Q: What are the target and the starting design, and how do they fit together?

A: The target is a TRASH domain-containing protein from a Heimdallarchaeota archaeon, possibly just one domain of it.

Target: MVSELKLDSMFRIQTLLLLKKDEAMSGYDIAKELERTTGKKPSSGKLYPFLHELREKKYIEEISDDSHGARSKSSYLLTDDGFELVRELITRMSNLLEARLEQLLESCHHCGVQLYDSKVTKQFDGKELLFCCEHCMSAFIEMKNKN

Starting 94-residue minibinder: QESEEERERRLRRKLKKLFKNKEFREALAEFYDEFAEDFGFDFDDDDDDDRDEIVINFVFVVLLALLRNDGVDPSEPPSKAFRLFLRLFKIVDQ

Predicted structure:
């Protein structure tokens, strides 16, 4: 019985994110791209066992072409299952990242300044509005009440 | 007009500029730490690397993955995470 895929290293995550359904990549292409994007070239003893695990679990397929040369070249494509795995991974990463970035981008609803250290909140029409201070909150409320 | 490699180099430069700001650097490091904890990362593989560089490279790979997803169908809206990065880049360019 095939074991569930473990994604417990930076290398495994980054390798999965580089694989494509519509463009085959050789092991050499993958290693070169990892070095370009992460600054660190994986060893063949790290990369190829992972590619074989992905193939055994049917997340990638291997394409070989022996017809033209003395050396065969294997390339890899995401399968439908591999593509879905990558999309789920991207969605999970996106959700985690959004939570962190939204707090950085919190700004006063009245004046627009960033809210790094302190904030004042007010419920308005079922939404929580953020202000840098009570003065801005009061000014916003006064503007809305004039309508 | 801009090649894919040129765009990626520009994005890496903007990300490095973002990391010069302490609050942004700490938030992105927290993202990395939470992600690594959730997936059970084995940290023994990274014992001789600069931690800021590890985080920058990880976030850069995530950014490229988000960019590739948004560029598949021009009629689809960009992901929320990607839009948030664009806003951060504007803040550090001011």
């Amino acid at each position: 019985m095939v074991s569930e895929l473990k994604l417990d290293s930076m290398f495994r995550i980054q390798t999965l994110l580089l694989l494509k359904k519509d463009e085959a990549m050789s092991g050499y292409d993958i290693a070169k791209e990892l070095e370009r994007t992460t600054g660190k070239k994986p060893s063949s003893g790290k990369l190829y066992p992972f590619l074989h695990e992905l193939r055994e679990k049917k997340y990638i397929e291997e394409i070989s072409d022996d017809s033209h040369g003395a050396r065969s070249k294997s390339s890899y494509l995401l399968t439908d299952d591999g593509f879905e795995l990558v999309r789920e991974l991207i969605t999970r990463m996106s959700n985690l990242l959004e939570a962190r970035l939204e707090q950085l981008l919190e700004s006063c609803h009245h004046c627009g300044v960033q809210l790094y250290d302190s904030k004042v909140t007010k419920q308005f029409d079922g939404k929580e509005l953020l202000f840098c201070c009570e003065h801005c909150m009061s000014a916003f409320i006064e503007m809305k009440n004039k309508n | 007009q801009e090649s894919e490699e040129e765009r990626e180099r520009r994005l890496r430069r903007k990300l490095k500029k973002l990391f010069k700001n302490k609050e942004f650097r700490e938030a992105l490091a927290e993202f990395y730490d939470e992600f690594a904890e959730d997936f059970g990362f084995d940290f023994d593989d990274d014992d001789d690397d600069d931690r800021d560089e590890i985080v920058i490279n990880f976030v850069f790979v995530v950014l490229l993955a988000l960019l590739r997803n948004d560029g598949v169908d021009p009629s689809e809206p960009p992901s929320k995470a990607f839009r948030l990065f664009l806003r951060l880049f504007k803040i550090v360019d001011q």

All structures and binding effects here are computed predictions, not measurements. Binder helices 2 and 4 lie against a largely hydrophobic target stretch from L89 to L105. Helix 3 and the loop before it cover target M10, I13 and L17, while helix 1 reaches target R36 and T37. Each step mutates the baseline, the best design so far.

Q: Is predicted binding increased, decreased or unchanged by E30→H and R68→K?

A: Essentially unchanged. In helix 2, H30 adds a hydrogen bond to target R100. In helix 3, K68 gives up arginine's hydrogen bond to the target L17 backbone and rests against target K20. The baseline stays.

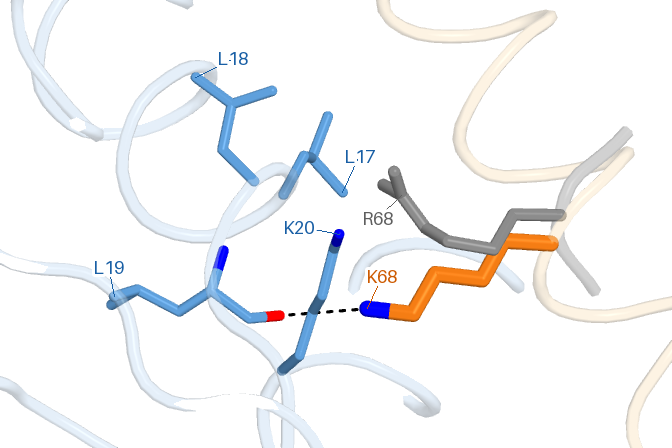
R68→K near target L17 and K20, with the old side chain gray, the new one orange and the target blue. Only one of the repeated predictions is pictured each time, with dashes for its possible hydrogen bonds; some don't hold up in repeat predictions, and the text doesn't count them.

Q: In what direction, if any, would A81→V and L84→I move predicted binding?

A: Upward. In helix 4, V81 adds packing against target L97 and E98, while I84 keeps leucine's partners and adds target E102. These branched side chains may fill the surface more snugly, though their contributions cannot be separated. Both enter the baseline.

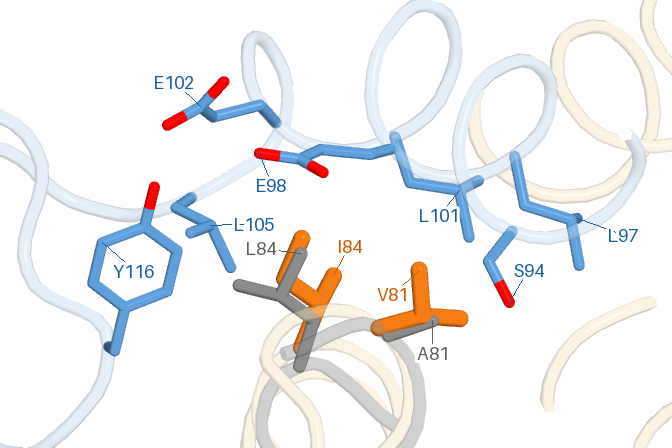
A81→V and L84→I beside target S94, L97, E98, L101 and L105.

Q: How do L64→F, N69→D and R87→E alter the modelled interaction?

A: It is greatly diminished. In helix 3, F64 loses leucine's contact with target T37, and D69 loses a marginal one with target I90. In helix 4, E87 keeps target L105 but loses Y116. Lost packing or added negative charge could be responsible.

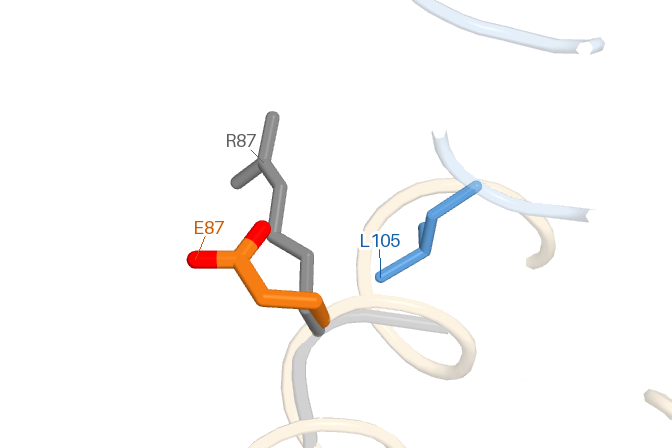
R87→E near target L105, with the old binder laid onto the new pose.

Q: Is predicted binding worse or better with L64→M and I84→E?

A: Much worse. M64 also leaves target T37, and E84 abandons target E98, L101, E102 and L105 for Y116. A carboxylate probably suits those leucines and glutamates poorly, but position 64 may share the blame.

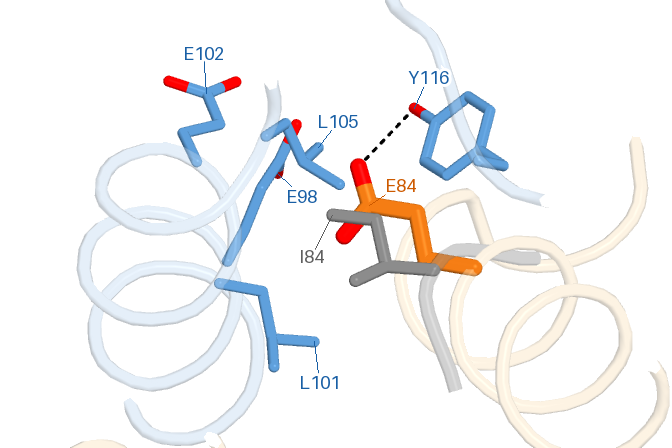
I84→E among target E98, L101, E102, L105 and Y116.

Q: How would you classify the predicted effect of F31→A and I91→Q?

A: About unchanged. In helix 2, A31 keeps target L97 but loses M93 and L96. Binder F58 picks up target M93 and L97, perhaps compensating. In helix 4, Q91 gains backbone hydrogen bonds from the target at L104 and E106. Neither mutation is kept.

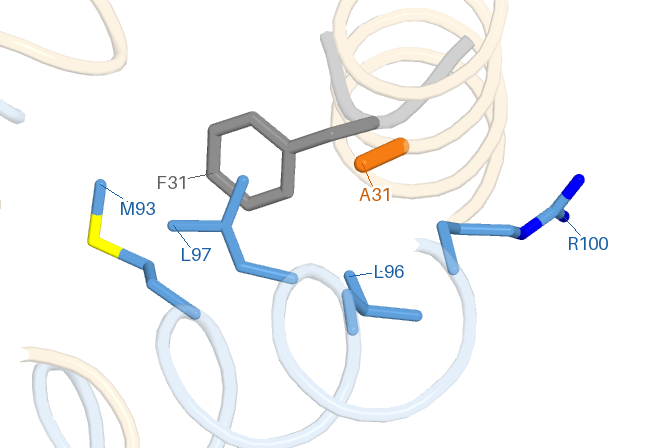
F31→A facing target M93, L96 and L97.

Q: Which way do Y32→Q, E34→D and R68→E move predicted binding?

A: It stays about level. In helix 2, Q32 loses target M10, and the shorter D34 loses target L96 but keeps the salt bridge to R100. E68 exchanges one like-charged target neighbor, K20, for another, D22.

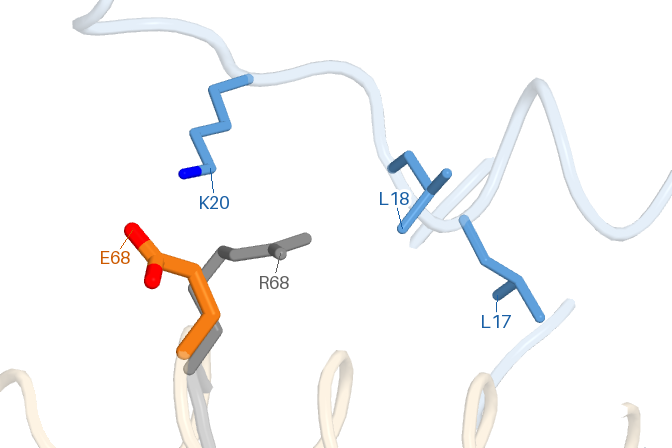
R68→E near target L17, L18 and K20.

Q: What do N57→E and R87→A do to the modelled interaction?

A: They leave it much the same. In helix 3, E57 still touches target T38 but loses the hydrogen bond to its backbone. A87 loses target L105 and keeps Y116. Neither original side chain seems essential.

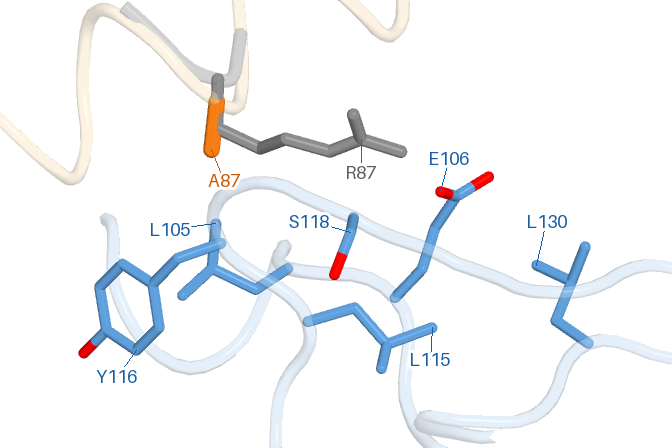
R87→A near target L105 and Y116.

Q: Do R12→T, E23→D and V61→H make predicted binding worse or better?

A: Worse. In helix 1, T12 loses the hydrogen bond to the target T37 backbone. D23, in helix 2, still only grazes target L104. In helix 3, H61 leaves target Q14 and L17 for T37, suggesting that a polar ring fits valine's place poorly.

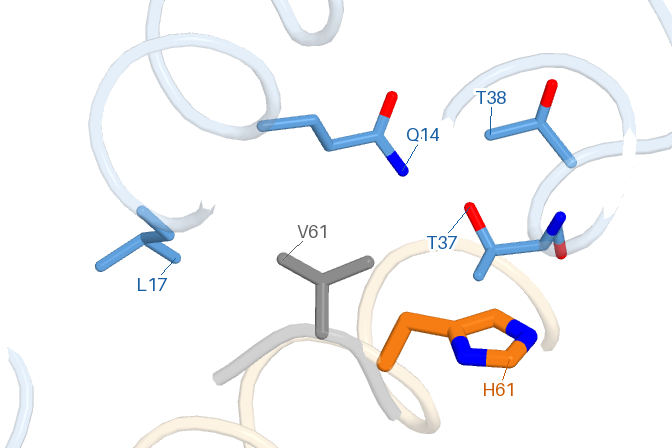
V61→H among target Q14, L17 and T37.

Q: Do G40→D and I54→W increase predicted binding, decrease it or leave it unchanged?

A: They decrease it sharply. Loop residue D40 remains at the fringe of target D8, and W54 in helix 3 keeps target M10 while adding K40. These contacts don't explain the drop. Lost glycine flexibility, charge repulsion or tryptophan's bulk might.

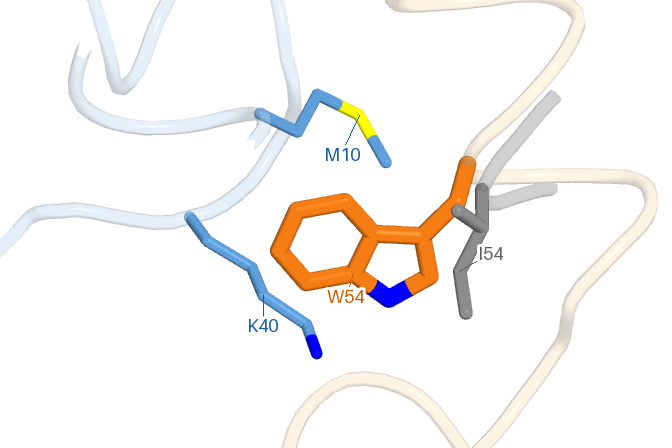
I54→W beside target M10 and K40.

Q: Where does predicted binding go with F31→Y, F85→Y and L88→F?

A: Downward. Y31 adds target R100 and a hydrogen bond to the M93 backbone, and F88 in helix 4 adds target L104. Nearby Y85, however, loses target L97 and L101. Its hydroxyl may be unwelcome among leucines, though no variant isolates it.

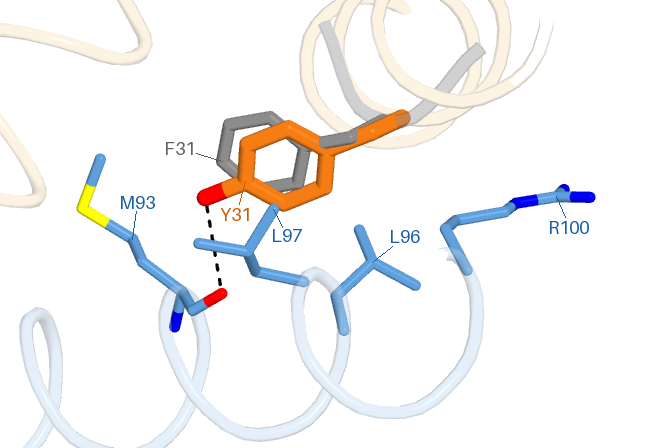
F31→Y against target M93, L96, L97 and R100.

Q: How do F41→I, D46→L and N57→E change the modelled interaction?

A: It is diminished. In the loop, I41 keeps target D8, S9 and M10 but loses I13, and L46 loses a faint contact with target K40. E57 again lacks the hydrogen bond to target T38. Its earlier tolerance casts suspicion on the loop mutations.

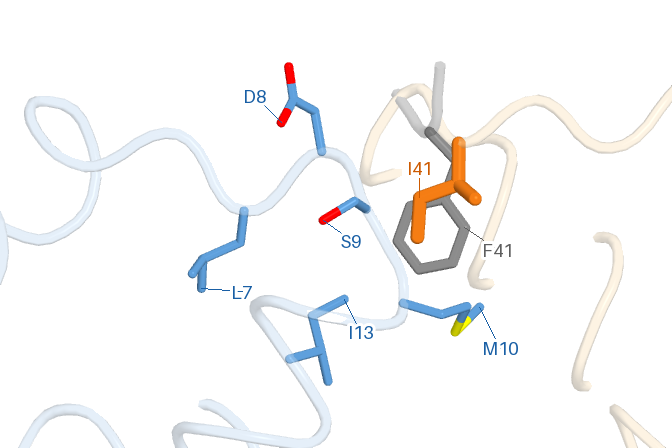
F41→I near target D8, S9, M10 and I13.

Q: Is predicted binding worse or better with E8→D and V61→I?

A: Neither. In helix 1, D8 retains the salt bridge to target R36 but sits near like-charged E33. Unlike histidine, I61 preserves packing on target Q14 and L17, also reaching T37. The baseline stays.

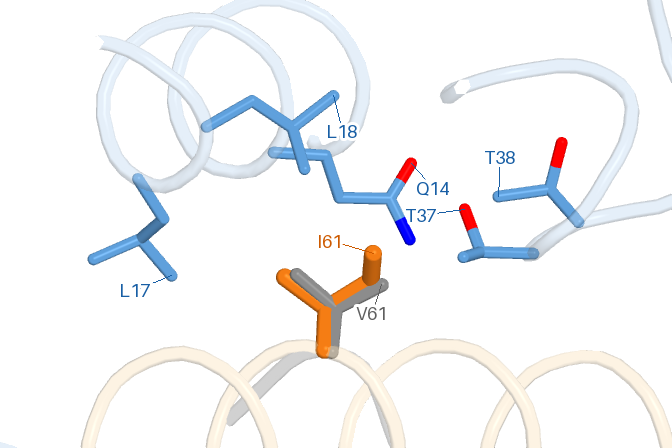
V61→I beside target Q14, L17 and T37.

Q: How would you classify predicted binding with F31→A, F39→Q and N57→Q?

A: Increased. A31 touches target L96, L97 and R100, with binder F58 taking over target M93. At the end of helix 2, Q39 trades packing on target L7, I13, L89 and R92 for a hydrogen bond to the L7 backbone. Q57 shifts from target T38 to Q14. F31→A brought no gain in its earlier pairing, so the glutamines or the combination may matter. All three join the baseline.

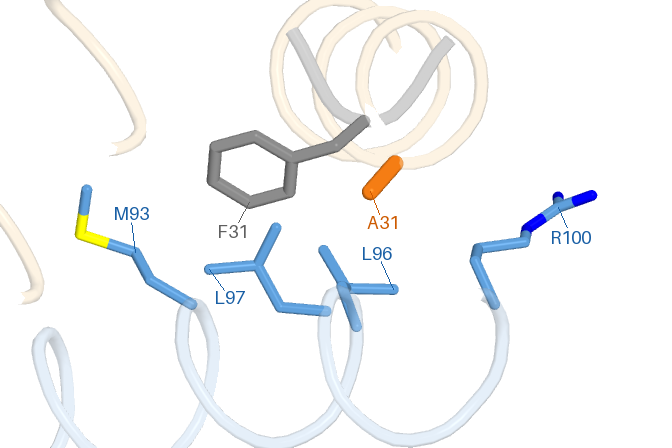
F31→A beside target M93, L96, L97 and R100.

Q: In what direction do A27→G, E34→Q and F41→I move predicted binding?

A: It barely moves. In helix 2, G27 loses packing on target R100 and L104, and uncharged Q34 loses the R100 salt bridge. I41 matches phenylalanine's contacts. In this baseline F41 no longer reaches target I13, which may explain why isoleucine is now tolerated.

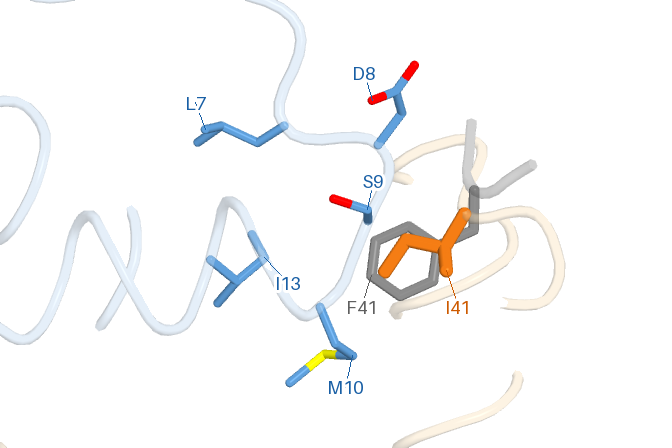
F41→I near target D8, S9 and M10.

Q: How do N21→R and I84→T alter the modelled interaction?

A: It is essentially unaltered. Loop position 21 has no lasting target contact either way. T84 keeps target L101 and L105 and hydrogen-bonds to E98, so a small polar side chain can apparently serve here.

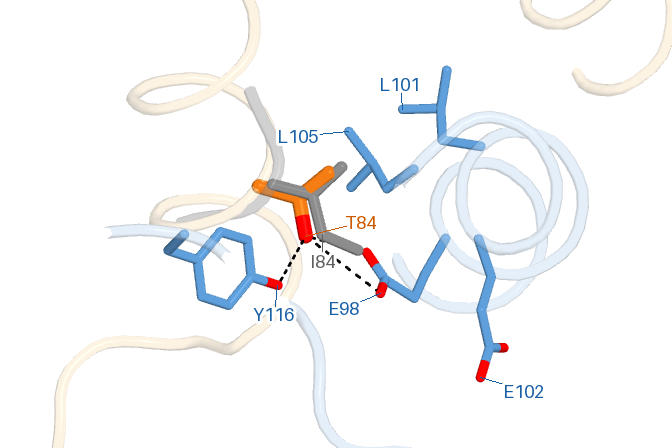
I84→T beside target E98, L101 and L105.

Q: Is predicted binding worse or better with E23→M and I84→N?

A: Neither. M23 reaches target Q114, while N84 loses target E98 but retains L101 and L105. Every tolerated residue at position 84 is uncharged and touches both leucines.

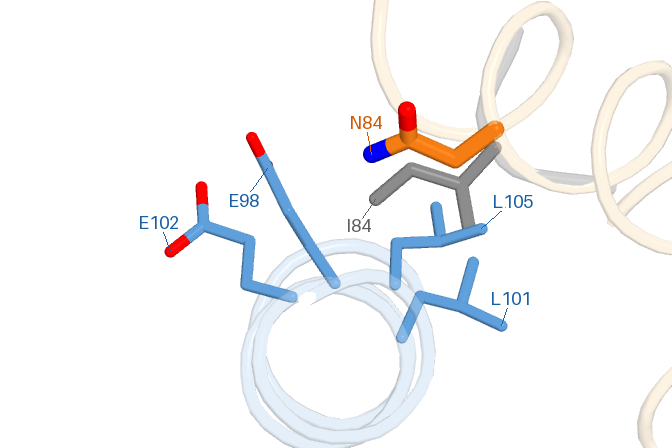
I84→N near target E98, L101 and L105.

Q: Is predicted binding increased, decreased or unchanged with E5→I and F24→Y?

A: Roughly unchanged. In helix 1, I5 forfeits a salt bridge to target R36, which binder E8 also engages. In helix 2, Y24 rests on target L104 just as phenylalanine does.

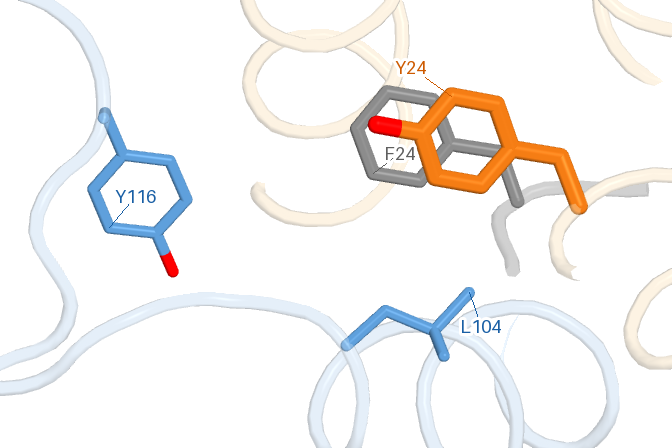
F24→Y near target L104 and Y116.

Q: Which way do F35→D, D42→E and I91→T move predicted binding?

A: Downward. In helix 2, D35 gains a salt bridge to target R92 but loses I13, L89 and M93. Loop residue E42 keeps the backbone hydrogen bond with target D8, and T91 loses only glancing contacts. Replacing a ring with a charge in a hydrophobic patch is the likeliest cause.

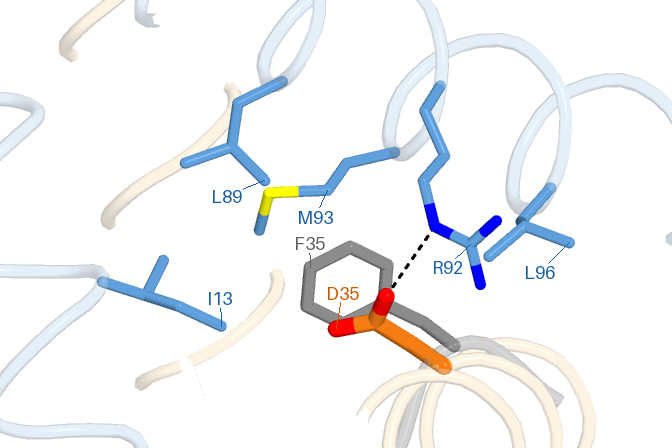
F35→D among target I13, L89, R92, M93 and L96.

Q: Which design comes out best overall?

A: The one carrying F31→A, F39→Q, N57→Q, A81→V and L84→I. It is predicted to bind better than the start, with a confidently modelled interface.

Final sequence: QESEEERERRLRRKLKKLFKNKEFREALAEAYDEFAEDQGFDFDDDDDDDRDEIVIQFVFVVLLALLRNDGVDPSEPPSKVFRIFLRLFKIVDQ

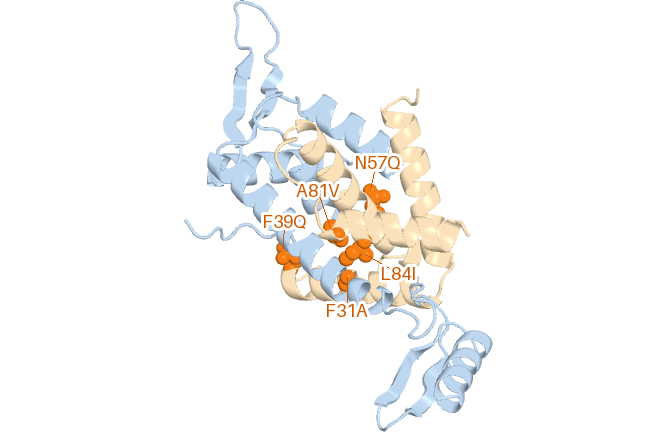
The final complex, with the target pale blue, the binder pale orange and the mutated side chains as orange spheres.

Q: What does this target want from a binder?

A: The predictions favor hydrophobic coverage of target M10, I13, L17 and the stretch from L89 to L105. Binder F35, F58 and F85 supply aromatic rings, while valines at 62 and 81 and valine or isoleucine at 61 supply compact packing. Position 84 favors an uncharged side chain touching target L101 and L105. Alanine suffices at 31, with F58 covering nearby.

Around this core, the best design places glutamines at 39 and 57 and acidic residues opposite target R36, K40 and R100, although individual salt bridges appear dispensable.

The predictions discourage acids at 35 and 84, histidine at 61, tyrosine at 85, replacing L64, and pairing G40→D with I54→W. Each warning comes from combined mutations, so the blame on any single residue remains an inference.